# Refining a minibinder against Streptomyces sigma-24

The target was RNA polymerase subunit sigma-24 from Streptomyces, possibly a single domain of it. Its site was mostly helical, combining a nonpolar patch built around a phenylalanine and a tryptophan, several arginines, and a second nonpolar stretch further along the chain.

Target sequence: MPQLTRFLVRIGATPFEAADAAHEAFTVAIERWDSIREPRAWLRKVAHRCYLRQTGQRDTPYDPVPDRPGGTCPIAYVTLKEGNQRVLNALAKLPPLQRHVMAWAQDGFTDREIAQALGMREAAVRKNRSRARLRLQQTLVEETGGRDE

Starting minibinder, 92 residues: SLEELIKIVEEIAKDLDPERADRLMEGVKYLVEALEGASPEDAKEIMAYSSSFIRTAERAYKASRKARELFLEEFLDDFIEVTKAFIERAKQ

Predicted complex (target, then binder):
């Protein structure tokens, strides 16, 4: 649940981008530790900014995993193999704000905490989370109906 | 070097609760095993990843107990899983 790198993957980072941004964010946090009241939320905000800066505002959620000899890179293997690939694909189809809200919600943040982190009103977060949940359910049902399960 | 990284982890582990110390040392064991089986390219990758993890852990350890605890909560499982994944890759 609390893995910062997986938060970044949910919002569209490749595993390498997620690791780089997460470690950078934590390095910044160490220098300011005593002034940070909510480290888990703070880290996600800063890591998202690090990710955007490092990638030049990438908008493409389906960037391929870097090619590696013998298949998928071991870091990508960990972040992509957990049986969550269907969920990650469904998240990638969400509008960016809905995906971002859902990425926070999946880490257990309340609508109030998300609203503070994103500079939104709590009611707007609640609406975006509800819409995101419905679209995820629809996408996952469609994918299940298209599989031999 | 690997020897330097192991020494850093051993110092950190001395001040951890037994459960997290055991898990951290387990990750080091997997790192060593992964390197023994790794291609030159994989060895470079796992060493770069492991050095980043361990040196950041050292910084967190020196900064505060809470920083260390949060760092391990966020990254320790990833370290273990990545080192195990490199071991599995070497078997192929």
């Amino acid at each position: 649940m609390p893995q910062l790198t997986r938060f970044l993957v949910r919002i569209g980072a490749t595993p390498f981008e997620a690791a780089d941004a997460a470690h950078e964010a934590f390095t910044v946090a160490i220098e300011r530790w005593d002034s940070i009241r909510e480290p888990r939320a703070w880290l996600r905000k800063v890591a998202h900014r690090c990710y955007l800066r490092q990638t030049g505002q990438r908008d493409t959620p389906y960037d391929p995993v870097p090619d590696r000899p013998g298949g998928t890179c071991p870091i990508a293997y960990v972040t992509l193999k957990e049986g969550n690939q269907r969920v990650l694909n469904a998240l990638a189809k969400l509008p960016p704000l809905q995906r971002h809200v859902m990425a926070w919600a999946q880490d257990g943040f309340t609508d109030r905490e998300i609203a503070q982190a994103l500079g939104m009103r709590e009611a707007a977060v609640r609406k975006n989370r509800s819409r995101a949940r419905l679209r995820l359910q629809q996408t996952l049902v469609e994918e299940t109906g298209g599989r031999d399960e | 070097s690997l020897e330097e990284l192991i020494k850093i982890v051993e110092e950190i582990a001395k001040d951890l609760d037994p459960e997290r110390a055991d898990r951290l040392m387990e990750g080091v064991k997997y790192l060593v095993e992964a390197l023994e089986g790794a291609s030159p390219e994989d060895a470079k990758e796992i060493m770069a990843y492991s050095s980043s993890f361990i040196r950041t852990a050292e910084r967190a350890y020196k900064a505060s107990r809470k920083a260390r605890e949060l760092f391990l909560e966020e990254f320790l499982d990833d370290f273990i899983e990545v080192t195990k994944a490199f071991i599995e890759r070497a078997k192929q």

The starting binder docked mainly through helix 4. Its Ala67, Leu70, Phe71 and Phe75 covered the region around target Phe26 and Trp33, its Glu74, Asp78 and Glu81 paired with target arginines, and the end of the helix lay against target Pro74 to Val78. All structures and effects on binding were computed, not measured.

## 1. Phe71Arg

With Phe71Arg, predicted affinity decreased sharply from the starting design. Binder Phe71, in helix 4, had rested against target Phe26, whereas the variant could not be placed reliably on the target. Replacing an aromatic partner with a charged group was probably costly beside this nonpolar ring.

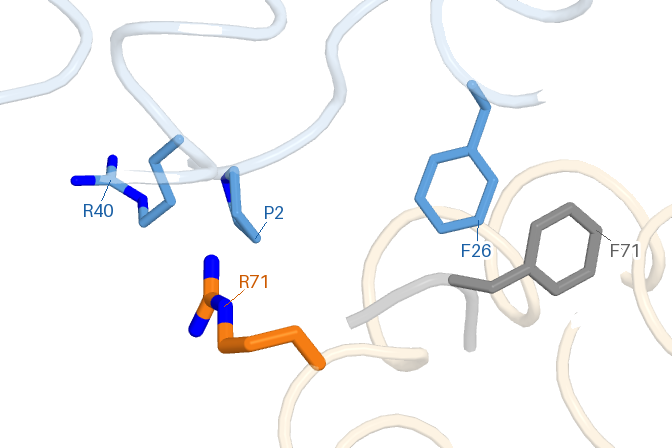
Phe71Arg is overlaid on the earlier pose near target Pro2, Phe26 and Arg40, with the old side chain gray, the new one orange and target residues blue. Throughout, dashed lines are the polar contacts of just the one model drawn; the description keeps to bonds found in a majority of the models.

## 2. Phe53Gln

Phe53Gln, in helix 3, ranked far worse than the starting design. The phenylalanine had only grazed target His23, yet the variant had no dependable binding mode. So slight a contact hardly explained the loss; the ring may instead have supported the binder's own helical packing.

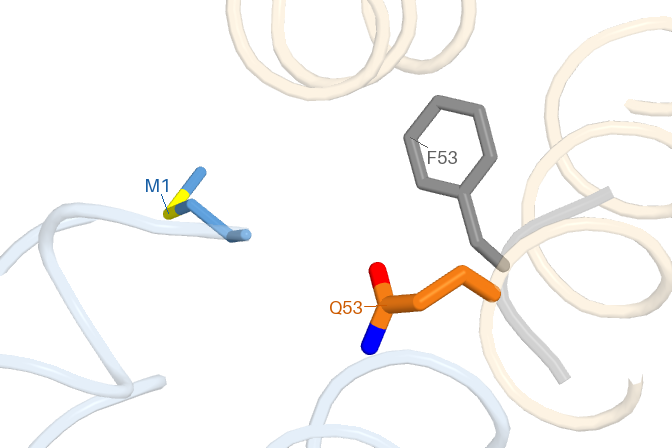
Phe53Gln is shown with target Met1.

## 3. Glu45Leu/Phe75Asn

Glu45Leu/Phe75Asn left predicted affinity about unchanged and was not kept. In helix 3, binder Glu45 had brushed target Phe16 and Cys73 to Ile75, while leucine found no lasting partner. In helix 4, binder Phe75 had sat against target Ala22, His23 and Phe26, while asparagine only skimmed that area. New contacts formed elsewhere, from binder Ala48, Tyr49 and Ala63 to target Phe16, Ala19 and Ile30 respectively, and may have offset the missing ring.

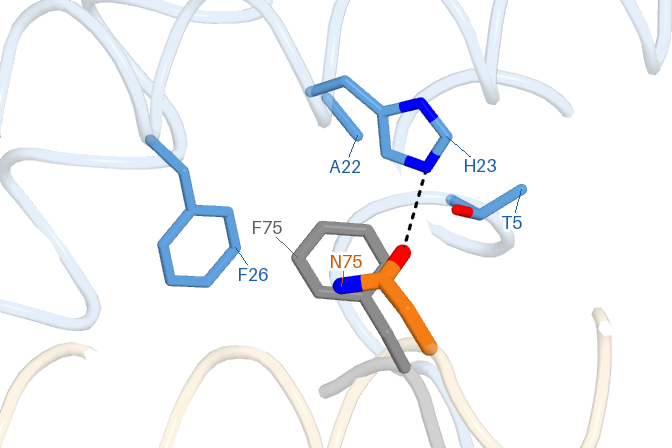
Phe75Asn is shown with target Thr5, Ala22, His23 and Phe26.

## 4. Phe53Leu/Phe75Tyr

The Phe53Leu/Phe75Tyr variant was predicted to bind worse than the starting design. Its placement was too uncertain for new contacts to be read. Tyrosine added a hydroxyl that might have been awkward to bury near target Ala22 and Phe26, but this pair alone could not assign the loss to either mutation.

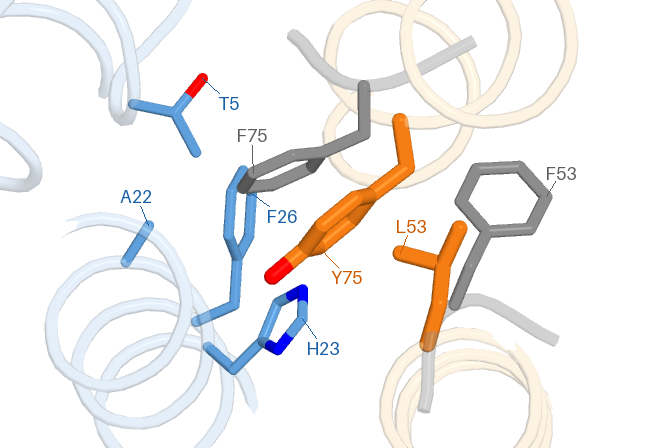
Phe53Leu/Phe75Tyr appears with target Thr5, Ala22, His23 and Phe26.

## 5. Phe75Ala

Phe75Ala was inferior to the starting design by the score. It removed the ring that had covered target Ala22, His23 and Phe26, and no well-defined complex emerged. A methyl group presumably filled too little of that space, although variant 3 had shown that the ring could be spared in at least one combination.

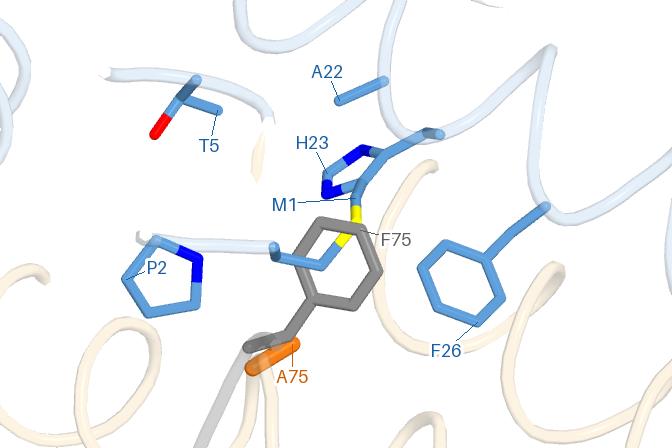
Phe75Ala is shown among target residues including Ala22, His23 and Phe26.

## 6. Ala67Arg

Predicted affinity decreased with Ala67Arg. The small alanine, early in binder helix 4, had lain against target Trp33, and the arginine variant could not be docked with confidence. A long, charged side chain may have prevented the helix from approaching the indole ring closely.

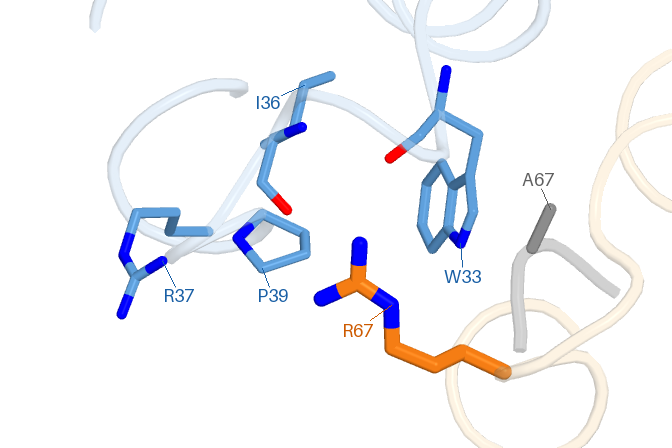
Ala67Arg is overlaid on the earlier pose beside target Trp33, Ile36, Arg37 and Pro39.

## 7. Ala67Lys

Ala67Lys also ranked worse than the starting design. The snug contact with target Trp33 again gave way to an uncertain arrangement. Lysine and arginine are both long and positive, so these two variants could not separate the effect of size from that of charge.

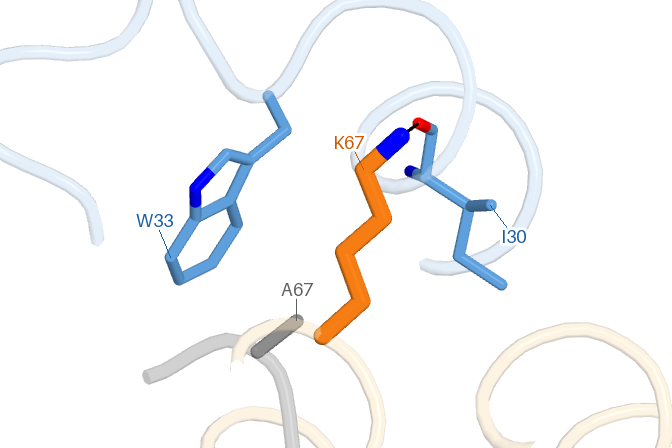
Ala67Lys is shown with target Ile30 and Trp33.

## 8. Phe53Leu

On its own, Phe53Leu was predicted to bind worse than the starting design. The original ring had made only glancing contact with target His23, and the variant had no reliable pose. The loss was smaller than with glutamine, consistent with leucine preserving part of a nonpolar packing role. This mutation could therefore have accounted for the result of variant 4 without any harm from the tyrosine.

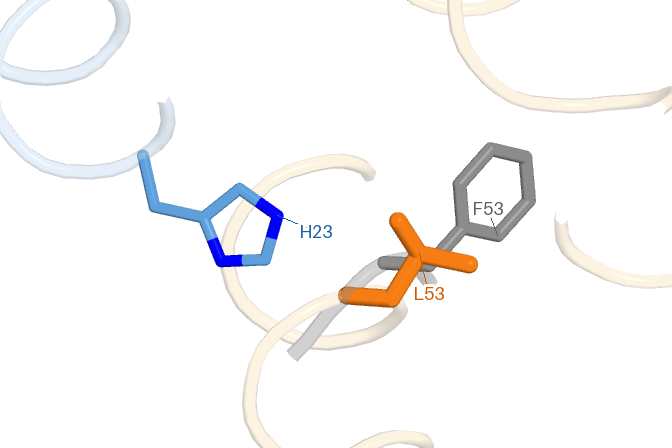
Phe53Leu appears beside target His23.

## 9. Glu73Tyr

Glu73Tyr ranked about level with the starting design, which remained the running best. Neither side chain at this helix 4 position held a persistent contact with the target in this comparison, so the added aromatic surface apparently had nothing to cover.

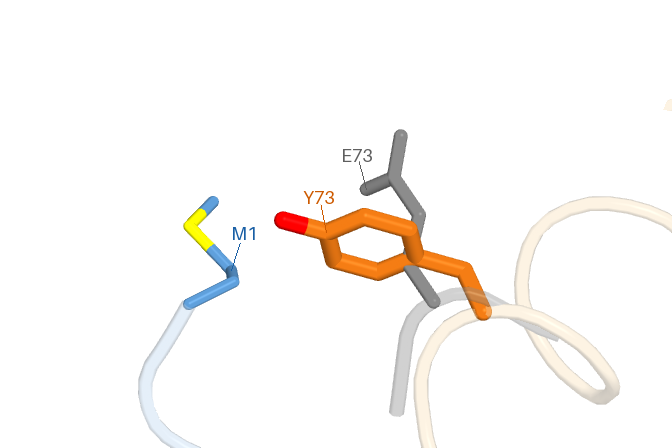
Glu73Tyr is shown with target Met1.

## 10. Ala63Val

With Ala63Val, predicted affinity increased greatly, and the variant became the running best. At the end of binder helix 3, alanine had scarcely reached target Ile30, whereas valine settled against target Trp33. Its branched, nonpolar side chain probably extended the cover that binder Ala67 and Leu70 already gave the tryptophan. The mutation was carried into all later variants.

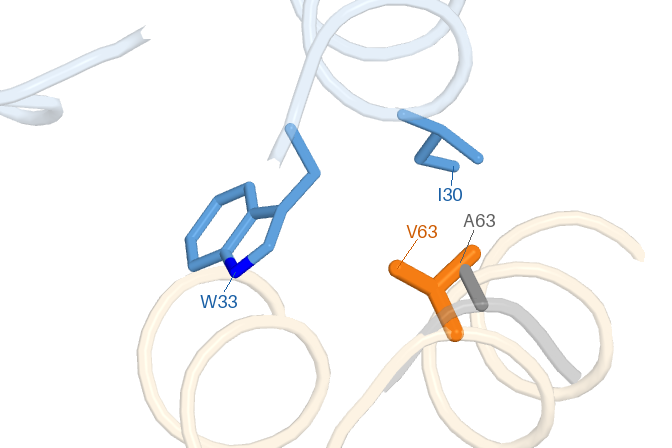
Ala63Val is shown with target Ile30 and Trp33.

## 11. Ala48Leu/Asp78Phe

Ala48Leu/Asp78Phe was inferior by the score to the new running best. Binder position 48, in helix 3, had no stable target contact before or after. Binder Asp78, in helix 4, had formed a hydrogen bond with target Thr5 and a salt bridge with target Arg6; phenylalanine instead leaned on target Val78 and Thr79. That packing probably failed to repay the lost polar bonds, though neither mutation was tested alone.

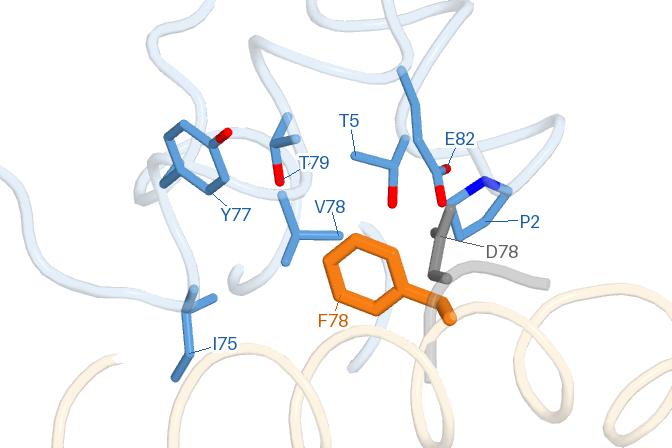
Asp78Phe appears among target residues including Thr5, Val78 and Thr79.

## 12. Arg59His/Leu70Met

Arg59His/Leu70Met ranked worse than the running best. In helix 3, histidine replaced the arginine's faint contacts with packing against target Ile30 and Glu31 and a hydrogen bond to the latter. However, binder Leu70 had nestled among target Phe26, Trp33, Pro39 and Leu43, and methionine retained only the tryptophan. The binder also shifted, and its Val63 and Ser64 lost their hold on target Trp33. Branched leucine may have fitted this hollow better, but the two mutations' effects were not separated.

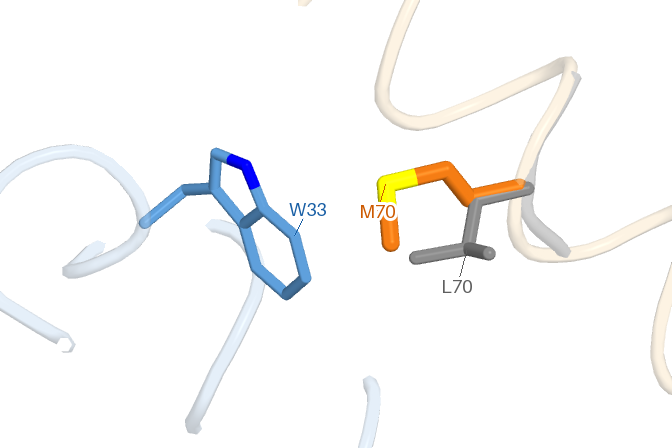
Leu70Met is shown beside target Trp33, with the old binder overlaid on the new pose.

## 13. Lys66Met/Phe75Asn

Predicted affinity decreased steeply with Lys66Met/Phe75Asn, both in helix 4. Methionine lay against target Trp33, which lysine had only brushed, but asparagine gave up target Ala22 and kept little contact with target Phe26. Loss of the ring was a plausible cause. Still, Phe75Asn had been tolerated in variant 3, so the accompanying mutations or the Val63 background probably mattered too.

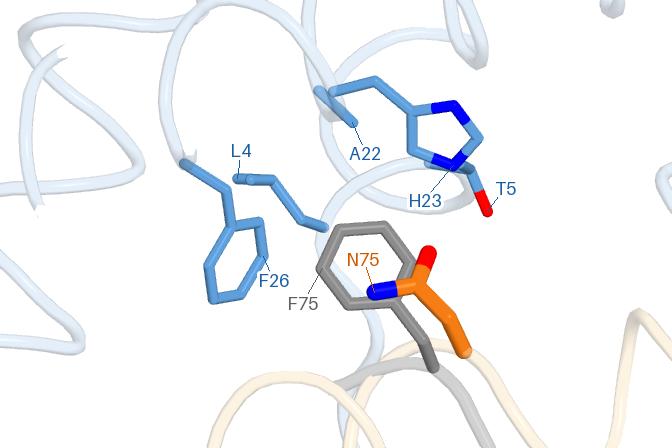
Phe75Asn appears with target Leu4, Thr5, Ala22, His23 and Phe26.

## 14. Phe53Arg

The Phe53Arg variant was predicted to bind far worse than the running best. Binder Phe53 had no sustained target contact in that design, while arginine reached target His23 and hydrogen-bonded to the backbone of target Ala19. The binder moved, however, and its Leu70 lost contact with target Phe26 and Leu43. Together with the glutamine and leucine results, this suggested that Phe53 helped hold the binding face in shape, a role that polar side chains filled especially poorly.

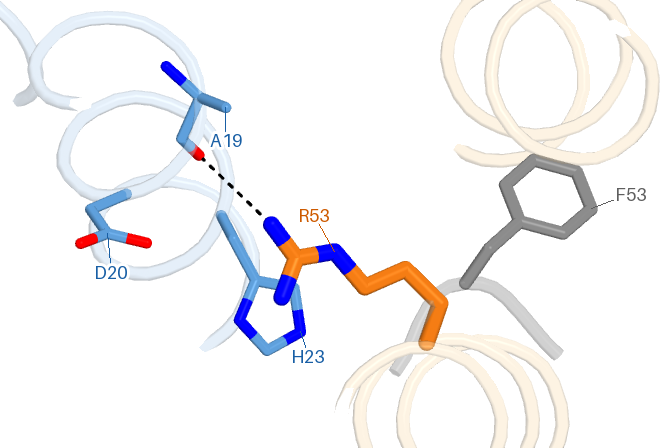
Phe53Arg is shown with target Ala19, Asp20 and His23.

## 15. Arg68Val/Glu81Asn

Arg68Val/Glu81Asn, both in helix 4, was far superior by the score and became the running best. Binder position 68 had no lasting target contact with either side chain. Binder Glu81 had formed a salt bridge with target Arg6, whereas asparagine rested on target Val78. Elsewhere, binder Ala60 gained contact with target Ile30, and binder Asp77 lost a hydrogen bond to target Gln3. These modest changes did not readily explain so large a gain, and neither mutation could be credited alone.

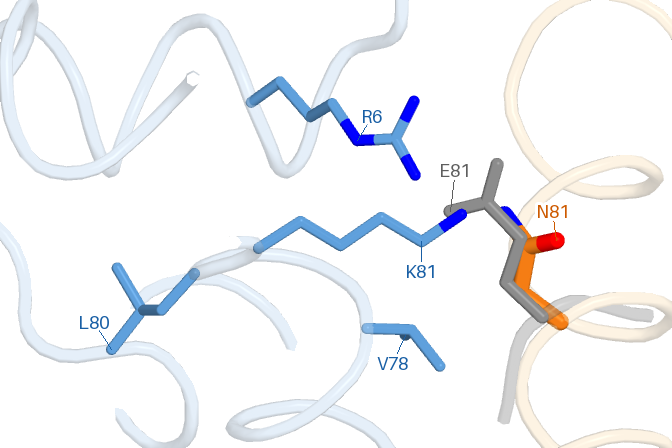
Glu81Asn is shown with target Arg6, Val78, Leu80 and Lys81.

## 16. Glu74Gln

Glu74Gln was predicted to bind about as well as the running best and was not kept. In helix 4, glutamine preserved the hydrogen bond to the backbone of target Leu4 but lost the packing on that residue and the salt bridge with target Arg44. Binder Leu70 gained contact with target Arg40. The charge thus seemed dispensable, perhaps because an amide could make the same backbone bond.

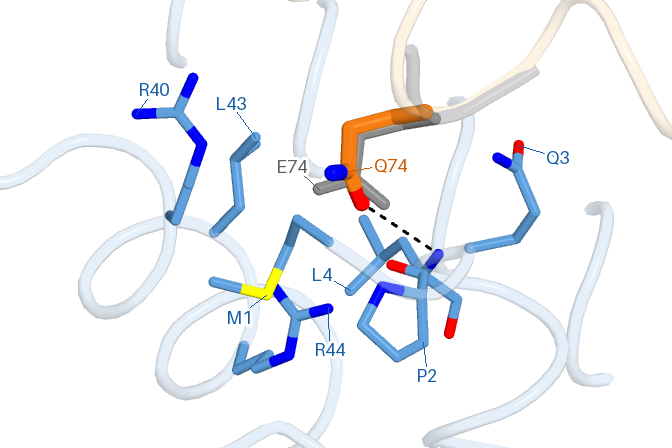
Glu74Gln appears among target residues including Leu4, Arg40 and Arg44.

## The final design and what the target favored

The best design overall was variant 15, which carried Ala63Val/Arg68Val/Glu81Asn. It ranked far better than the start, and its interface was predicted with confidence.

Final sequence: SLEELIKIVEEIAKDLDPERADRLMEGVKYLVEALEGASPEDAKEIMAYSSSFIRTAERAYKVSRKAVELFLEEFLDDFINVTKAFIERAKQ

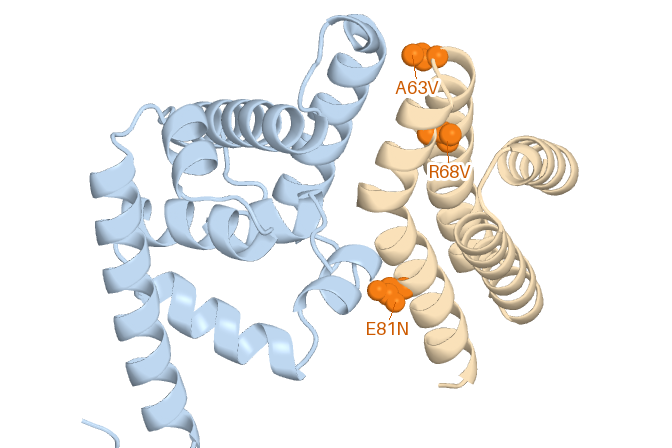
The whole final complex is shown with the target pale blue, the binder pale orange and the Ala63Val/Arg68Val/Glu81Asn side chains as orange spheres.

The predictions favored close nonpolar cover of target Phe26 and Trp33. On the binder, that meant valine at 63, a small residue such as alanine at 67, phenylalanine at 71 and probably leucine at 70. Phenylalanine was the safest choice at 75, although its importance appeared to depend on context. Phenylalanine was also preferred at 53, despite having almost no contact with the target.

At the polar edge, the predictions supported keeping binder Asp78 opposite target Thr5 and Arg6, while binder position 74 accepted either glutamate or glutamine as a partner for the backbone of target Leu4. Binder Val68 and Asn81 were favored as a pair, and binder Val82 and Ala85, never varied, covered the second nonpolar stretch. The changes to avoid were long positive side chains at binder positions 67 and 71, polar ones at 53, and new contacts gained at the expense of the packing around binder Leu70.